The target is a SnoaL-like domain-containing protein.

Target sequence: MTQHLTIAQTYLAAWNEEDNERRRHLVGQAWAENTRYVDPLMQGEGQQGIAAMIEAARQKFPGYRFVLAGTPDGHGNFTRFSWRLISPDGDDVAGGTDVVSLNTEGRIDNVVGFLDGAVS

Starting minibinder sequence: PEPLTPAQAARRIRAIQQDIPTNPALLEIIGKRLLRNVAERIEASGGAMTREEIAAALRRVARTLRELRETFPRNTIQDIRDLADDVLGLRPPQ

Every structure and every change in binding described here is predicted, not measured.

In the starting binder, the first baseline, Leu26 rests against target Leu41 and Phe61, while Arg33 lies along target Asp92, Val93 and Ala94 and forms salt bridges with Asp92 and Asp116. Does L26M/R33N improve complementarity at the interface?

No, predicted binding worsens, and the variant cannot be reliably placed on the target. Asparagine lacks arginine's reach and charge, though methionine may also fit less well.

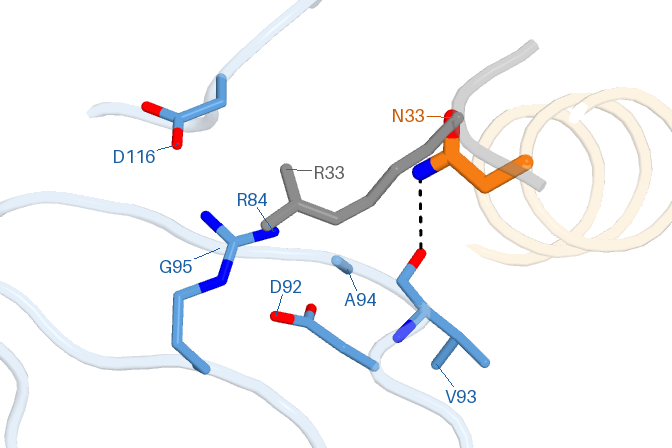
R33N near target Arg84, Asp92 and Asp116, with the old side chain gray, the new one orange and target residues blue. In every panel, a dashed line is a polar contact in that particular model; the text goes by what most predictions agree on, which may be fewer bonds.

Binder Thr22 grazes target Val119, and binder Asn37 hydrogen-bonds to the backbone of target Asp92. Does T22M/N37Y strengthen or weaken the complex?

It greatly weakens the predicted complex, leaving its geometry uncertain. Tyrosine may be too bulky to preserve the backbone bond, but neither substitution is tested alone.

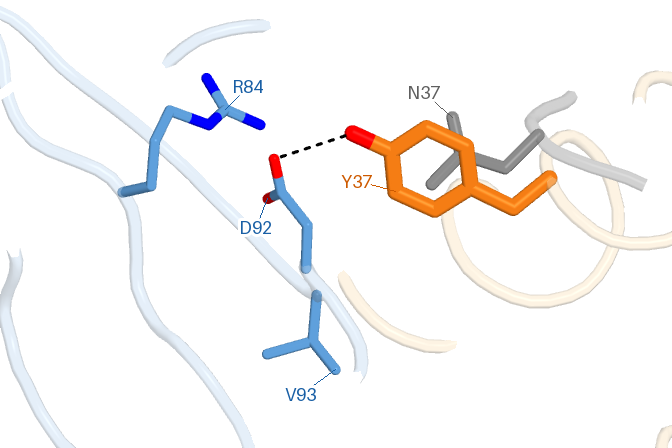
N37Y beside target Arg84, Asp92 and Val93.

R33H/N75Q replaces the binder's salt-bridging Arg33 and its Asn75, which has no lasting target contact. What is the consequence for target engagement?

Engagement is predicted to be far weaker, with no dependable bound arrangement. Histidine, short and mostly neutral, probably cannot stand in for arginine between the target's aspartates.

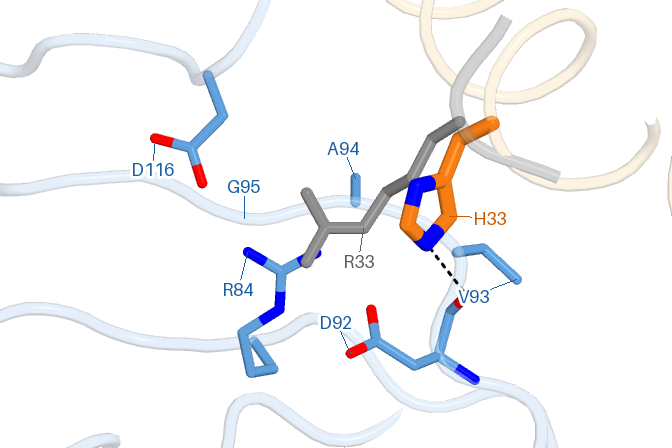
R33H with target Asp92, Val93, Ala94 and Asp116.

Binder Pro24 makes no regular contact, whereas binder Arg60 forms a salt bridge with target Asp91. How should P24M/R60N rank against the baseline?

Far below it in predicted binding, and its contacts cannot be assigned. Losing the salt bridge is a plausible cause, although replacing proline could also alter the binder's local shape.

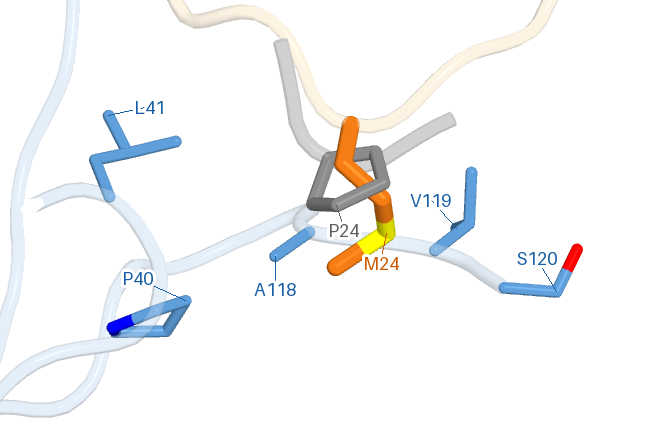
P24M with target Pro40, Leu41 and Val119.

R33L/R60E changes the binder arginines that pair with target Asp91, Asp92 and Asp116. Would it tighten or loosen the grip?

It loosens the predicted grip sharply, and no convincing complex emerges. Leucine cannot form salt bridges, and glutamate probably brings repulsion to this acidic patch.

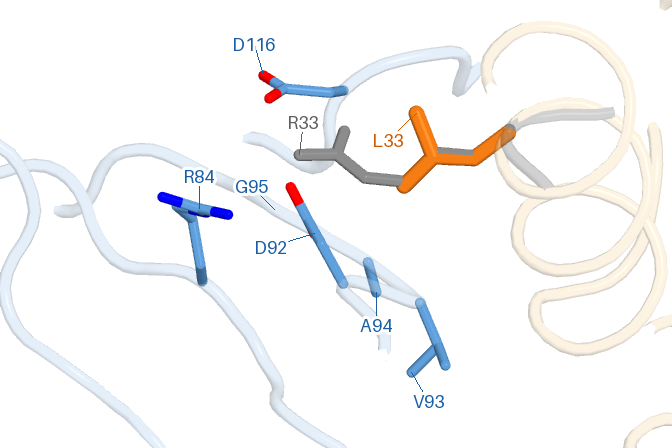
R33L, overlaid on the baseline pose, with target Asp92, Val93 and Asp116.

A25M/R33V alters binder Ala25, which has no steady partner, and again the aspartate-pairing Arg33. How does its affinity compare with the baseline's?

Its predicted affinity falls far short, and its placement is unresolved. Valine is short, uncharged and poorly suited to helices, any of which could matter. The starting design remains the baseline.

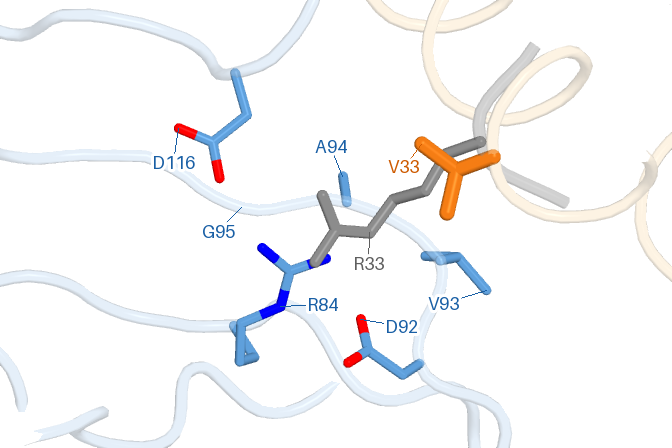
R33V with target Arg84, Asp92 and Asp116.

Binder Thr22 only brushes target Val119, and binder Glu28 has no persistent contact. Does T22I/E28R improve complementarity?

Yes, predicted binding improves, and both substitutions enter the baseline. Ile22 settles against target Leu41, while Arg28 finds no partner. Binder Asn23 gains a hydrogen bond to target Lys60, and binder Thr71 meets target Pro62. Isoleucine plausibly extends the hydrophobic contact, though the charge reversal may contribute.

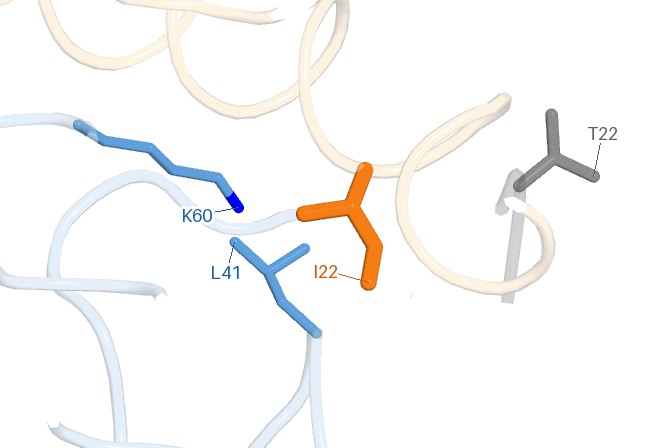
T22I near target Leu41 and Lys60, with the old binder laid onto the new pose.

In the binder, Ile29 now covers target Leu115, Gly117 and Ala118, Leu34 touches target Val93, Ala25 skims target Leu41, and Arg11 has no steady contact. Does R11L/A25L/I29L/L34I strengthen or weaken the complex?

It weakens the modelled complex severely, leaving no trustworthy pose. Leucine and isoleucine branch differently, so swapping them may spoil a close fit, but the four substitutions cannot be separated.

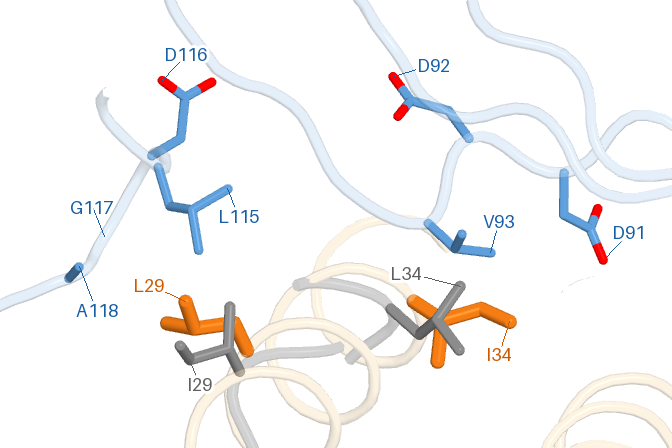
I29L and L34I with target Val93, Leu115, Gly117 and Ala118.

Binder Asp19 forms a salt bridge with target Lys60, while binder Ala10 lacks a regular target partner. What does A10L/D19S do to engagement?

Predicted engagement is far weaker, and the binding mode is uncertain. The lost charge pair or the added bulk at position 10 could be responsible; this round cannot distinguish them.

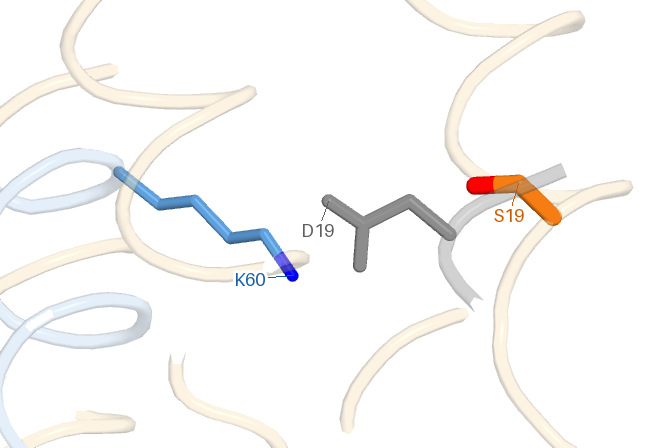
D19S, overlaid on the baseline pose, beside target Lys60.

Binder Ile30 nestles against target Phe61 and Val93, and binder Asn37 bonds to the backbone of target Asp92. Where should I30L/N37D rank against the baseline?

Far below it in computed binding, without a reliable arrangement. Leucine may fit the hydrophobic patch poorly, while aspartate cannot donate a side-chain hydrogen bond and may repel target Asp92.

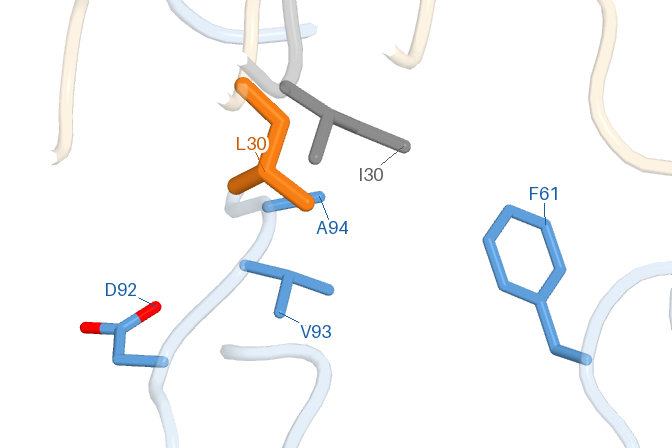
I30L, overlaid on the baseline pose, with target Phe61 and Val93.

D19S/P73V removes binder Asp19's salt bridge to target Lys60 and replaces binder Pro73, which makes no sustained contact. Would it tighten or loosen the grip?

It tightens the predicted grip greatly and becomes the baseline. Neither new residue holds a target contact, but binder Leu26 now reaches target Lys60, and binder Asn75 hydrogen-bonds to the backbone of target Gln59. Binder Thr71 loses its contacts with target Pro62 and the Lys60 backbone. Removing proline may let the second helix settle differently. Since D19S appears in both a large loss and a large gain, its companion substitutions probably explain the difference.

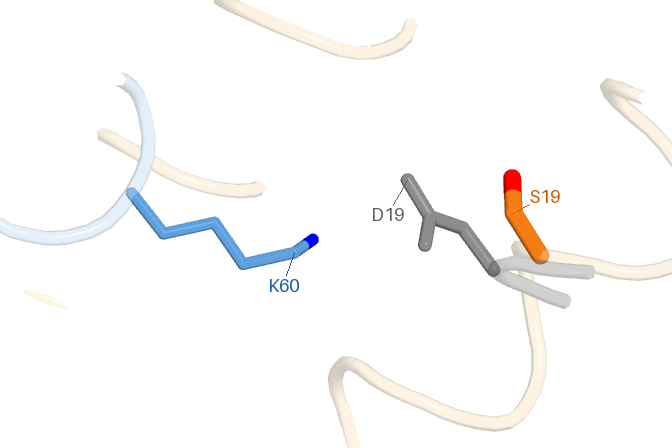
D19S beside target Lys60.

Binder Asn23 hydrogen-bonds to target Lys60, and binder Asp82 has no stable contact. How does N23D/D82Y compare with the baseline in affinity?

The predictions match closely, so the baseline stays. Asp23 forms a salt bridge with target Lys60, and Tyr82 gains no partner. Exchanging one polar contact for another may bring little net benefit.

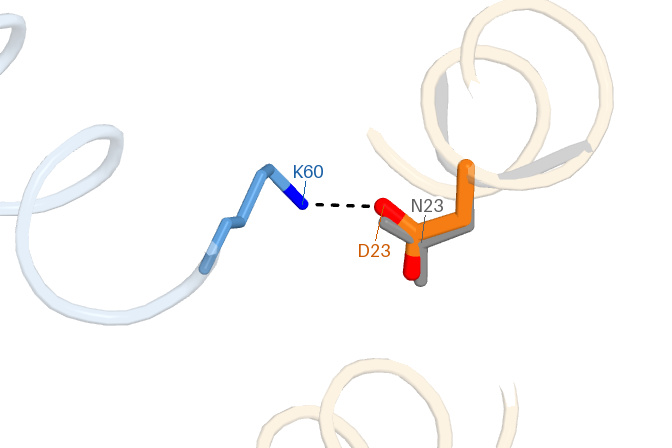
N23D beside target Lys60.

P1G/P21D/N23D/N37Q replaces two binder prolines without steady contacts and the asparagines bonded to target Lys60 and the Asp92 backbone. Does it improve complementarity?

Yes, modelled binding improves, and all four substitutions are carried forward. Asp23 forms a salt bridge with target Lys60, and Gln37 keeps the backbone bond. Binder Ser19 and Arg33 gain hydrogen bonds to target Lys60 and the Asp92 backbone, respectively, and binder Thr71 returns to target Pro62. Extra negative charge near the lysine may help, although the previous round cautions against crediting N23D alone.

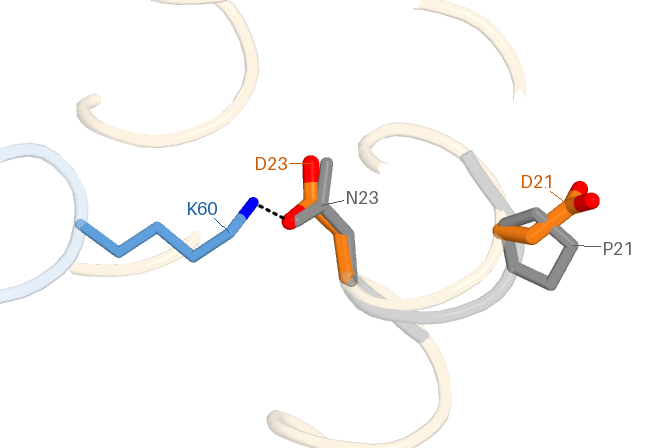
N23D and P21D with target Lys60.

Binder Asp23 pairs with target Lys60, binder Phe72 lies against target Lys60 and Phe61, and binder Gln37 and Asn75 bond to the target backbone at Asp92 and Gln59. Does D23V/Q37T/F72E/N75Q strengthen or weaken the complex?

It greatly weakens the predicted complex. Val23 and Thr37 disengage, Gln75 merely touches target Gln59, and Glu72 gains a salt bridge to target Lys60 but leaves Phe61. Binder Leu26, Ile29 and Arg33 also shed contacts. The new charge pair apparently cannot offset these losses.

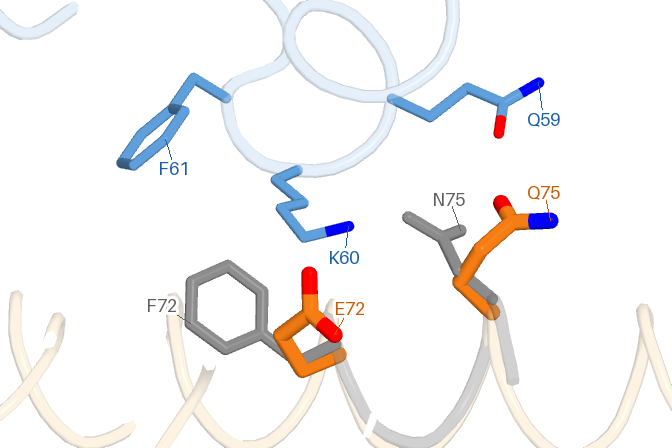
F72E and N75Q with target Gln59, Lys60 and Phe61.

Binder Arg28 has no consistent partner, while Arg33 holds target Asp92, Val93, Ala94 and Asp116. What follows for engagement from R28Q/R33P?

Far weaker engagement is predicted. Neither new residue keeps contact with the target, and binder Gln37 and Arg60 lose their bonds to the target backbone at Asp92 and Asp89. Proline removes the salt bridges and probably distorts the helix as well.

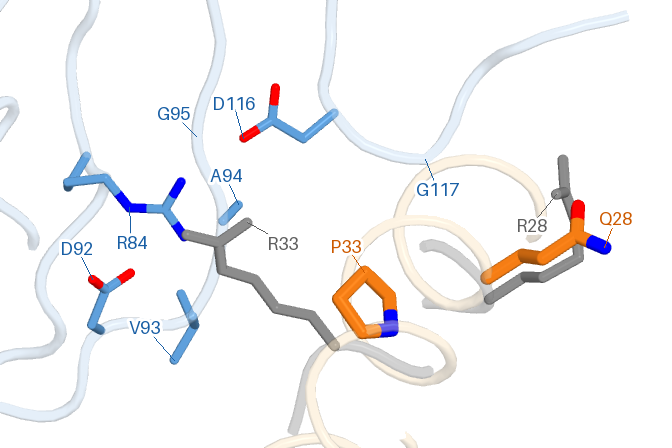
R33P and R28Q with target Asp92, Val93 and Asp116.

Binder Leu68 leans on target Phe61 and Tyr64, and binder Phe72 on target Lys60 and Phe61. How should L68I/F72Q rank against the baseline?

Below it in predicted binding. Ile68 keeps target Phe61 but loses Tyr64, and Gln72 disengages. Reduced cover of the aromatic patch probably outweighs a new hydrogen bond from binder Thr64 to target Asp91.

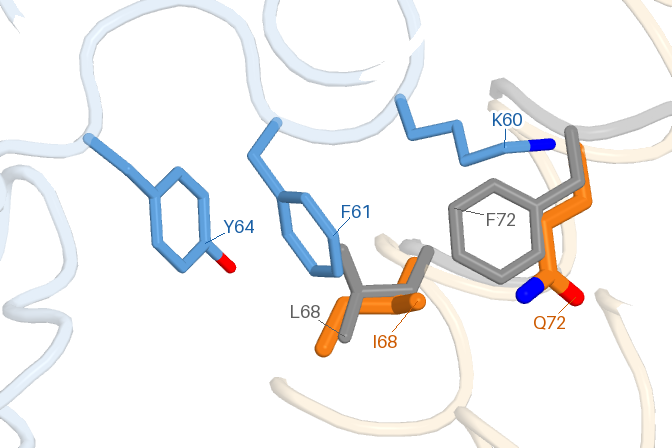
L68I and F72Q with target Lys60, Phe61 and Tyr64.

Binder Leu34 contacts target Val93, and binder Leu68 contacts target Phe61 and Tyr64. How does the affinity of L34Y/L68Y compare with the baseline's?

It is predicted to fall far short, with no well-defined complex. Tyrosine may be too large or too polar at one or both sites.

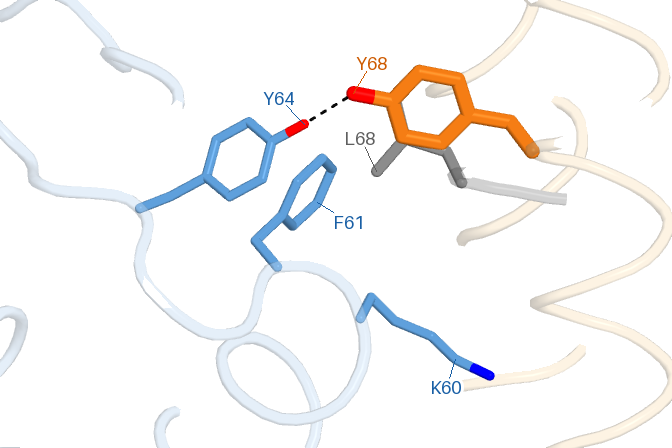
L68Y with target Lys60, Phe61 and Tyr64.

The best design is the baseline from round 13, carrying P1G/D19S/P21D/T22I/N23D/E28R/N37Q/P73V, and it is predicted to bind far better than the start.

Final sequence: GEPLTPAQAARRIRAIQQSIDIDPALLRIIGKRLLRQVAERIEASGGAMTREEIAAALRRVARTLRELRETFVRNTIQDIRDLADDVLGLRPPQ

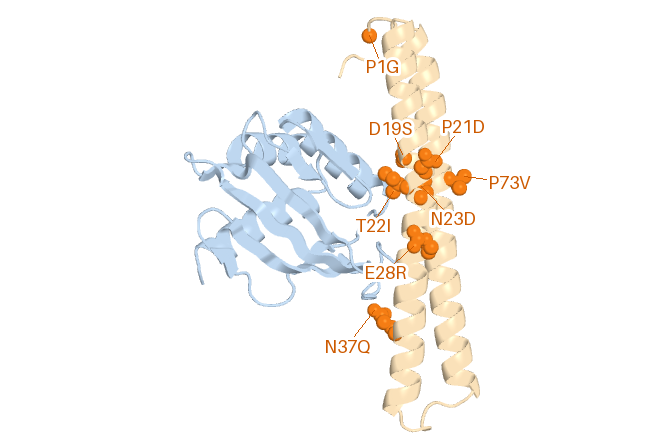
The final complex, with the target pale blue, the binder pale orange and side chains that differ from the start as orange spheres.

The predictions favor a closely fitted hydrophobic face. On the binder's first helix, Ile22, Leu26, Ile29, Ile30 and Leu34 cover target Leu41, Phe61, Val93 and Leu115. On the second, Leu68 and Phe72 cover the patch around target Phe61 and Tyr64.

Around that face, they favor complementary charges and hydrogen bonds: binder Arg33 for target Asp92 and Asp116, despite the target's nearby Arg84; binder Arg60 for target Asp91; and binder Ser19 and Asp23 for target Lys60. Amide side chains at binder positions 37 and 75 reach the target backbone. Valine in place of binder Pro73 accompanies the largest gain, suggesting that positions without direct contacts also matter.

The predictions disfavor variants that replace binder Arg33 or Arg60, abandon the amide at 37, make position 72 polar, or change the branching or bulk of the central aliphatic side chains. Because every round combines substitutions, these preferences for individual positions remain inferences.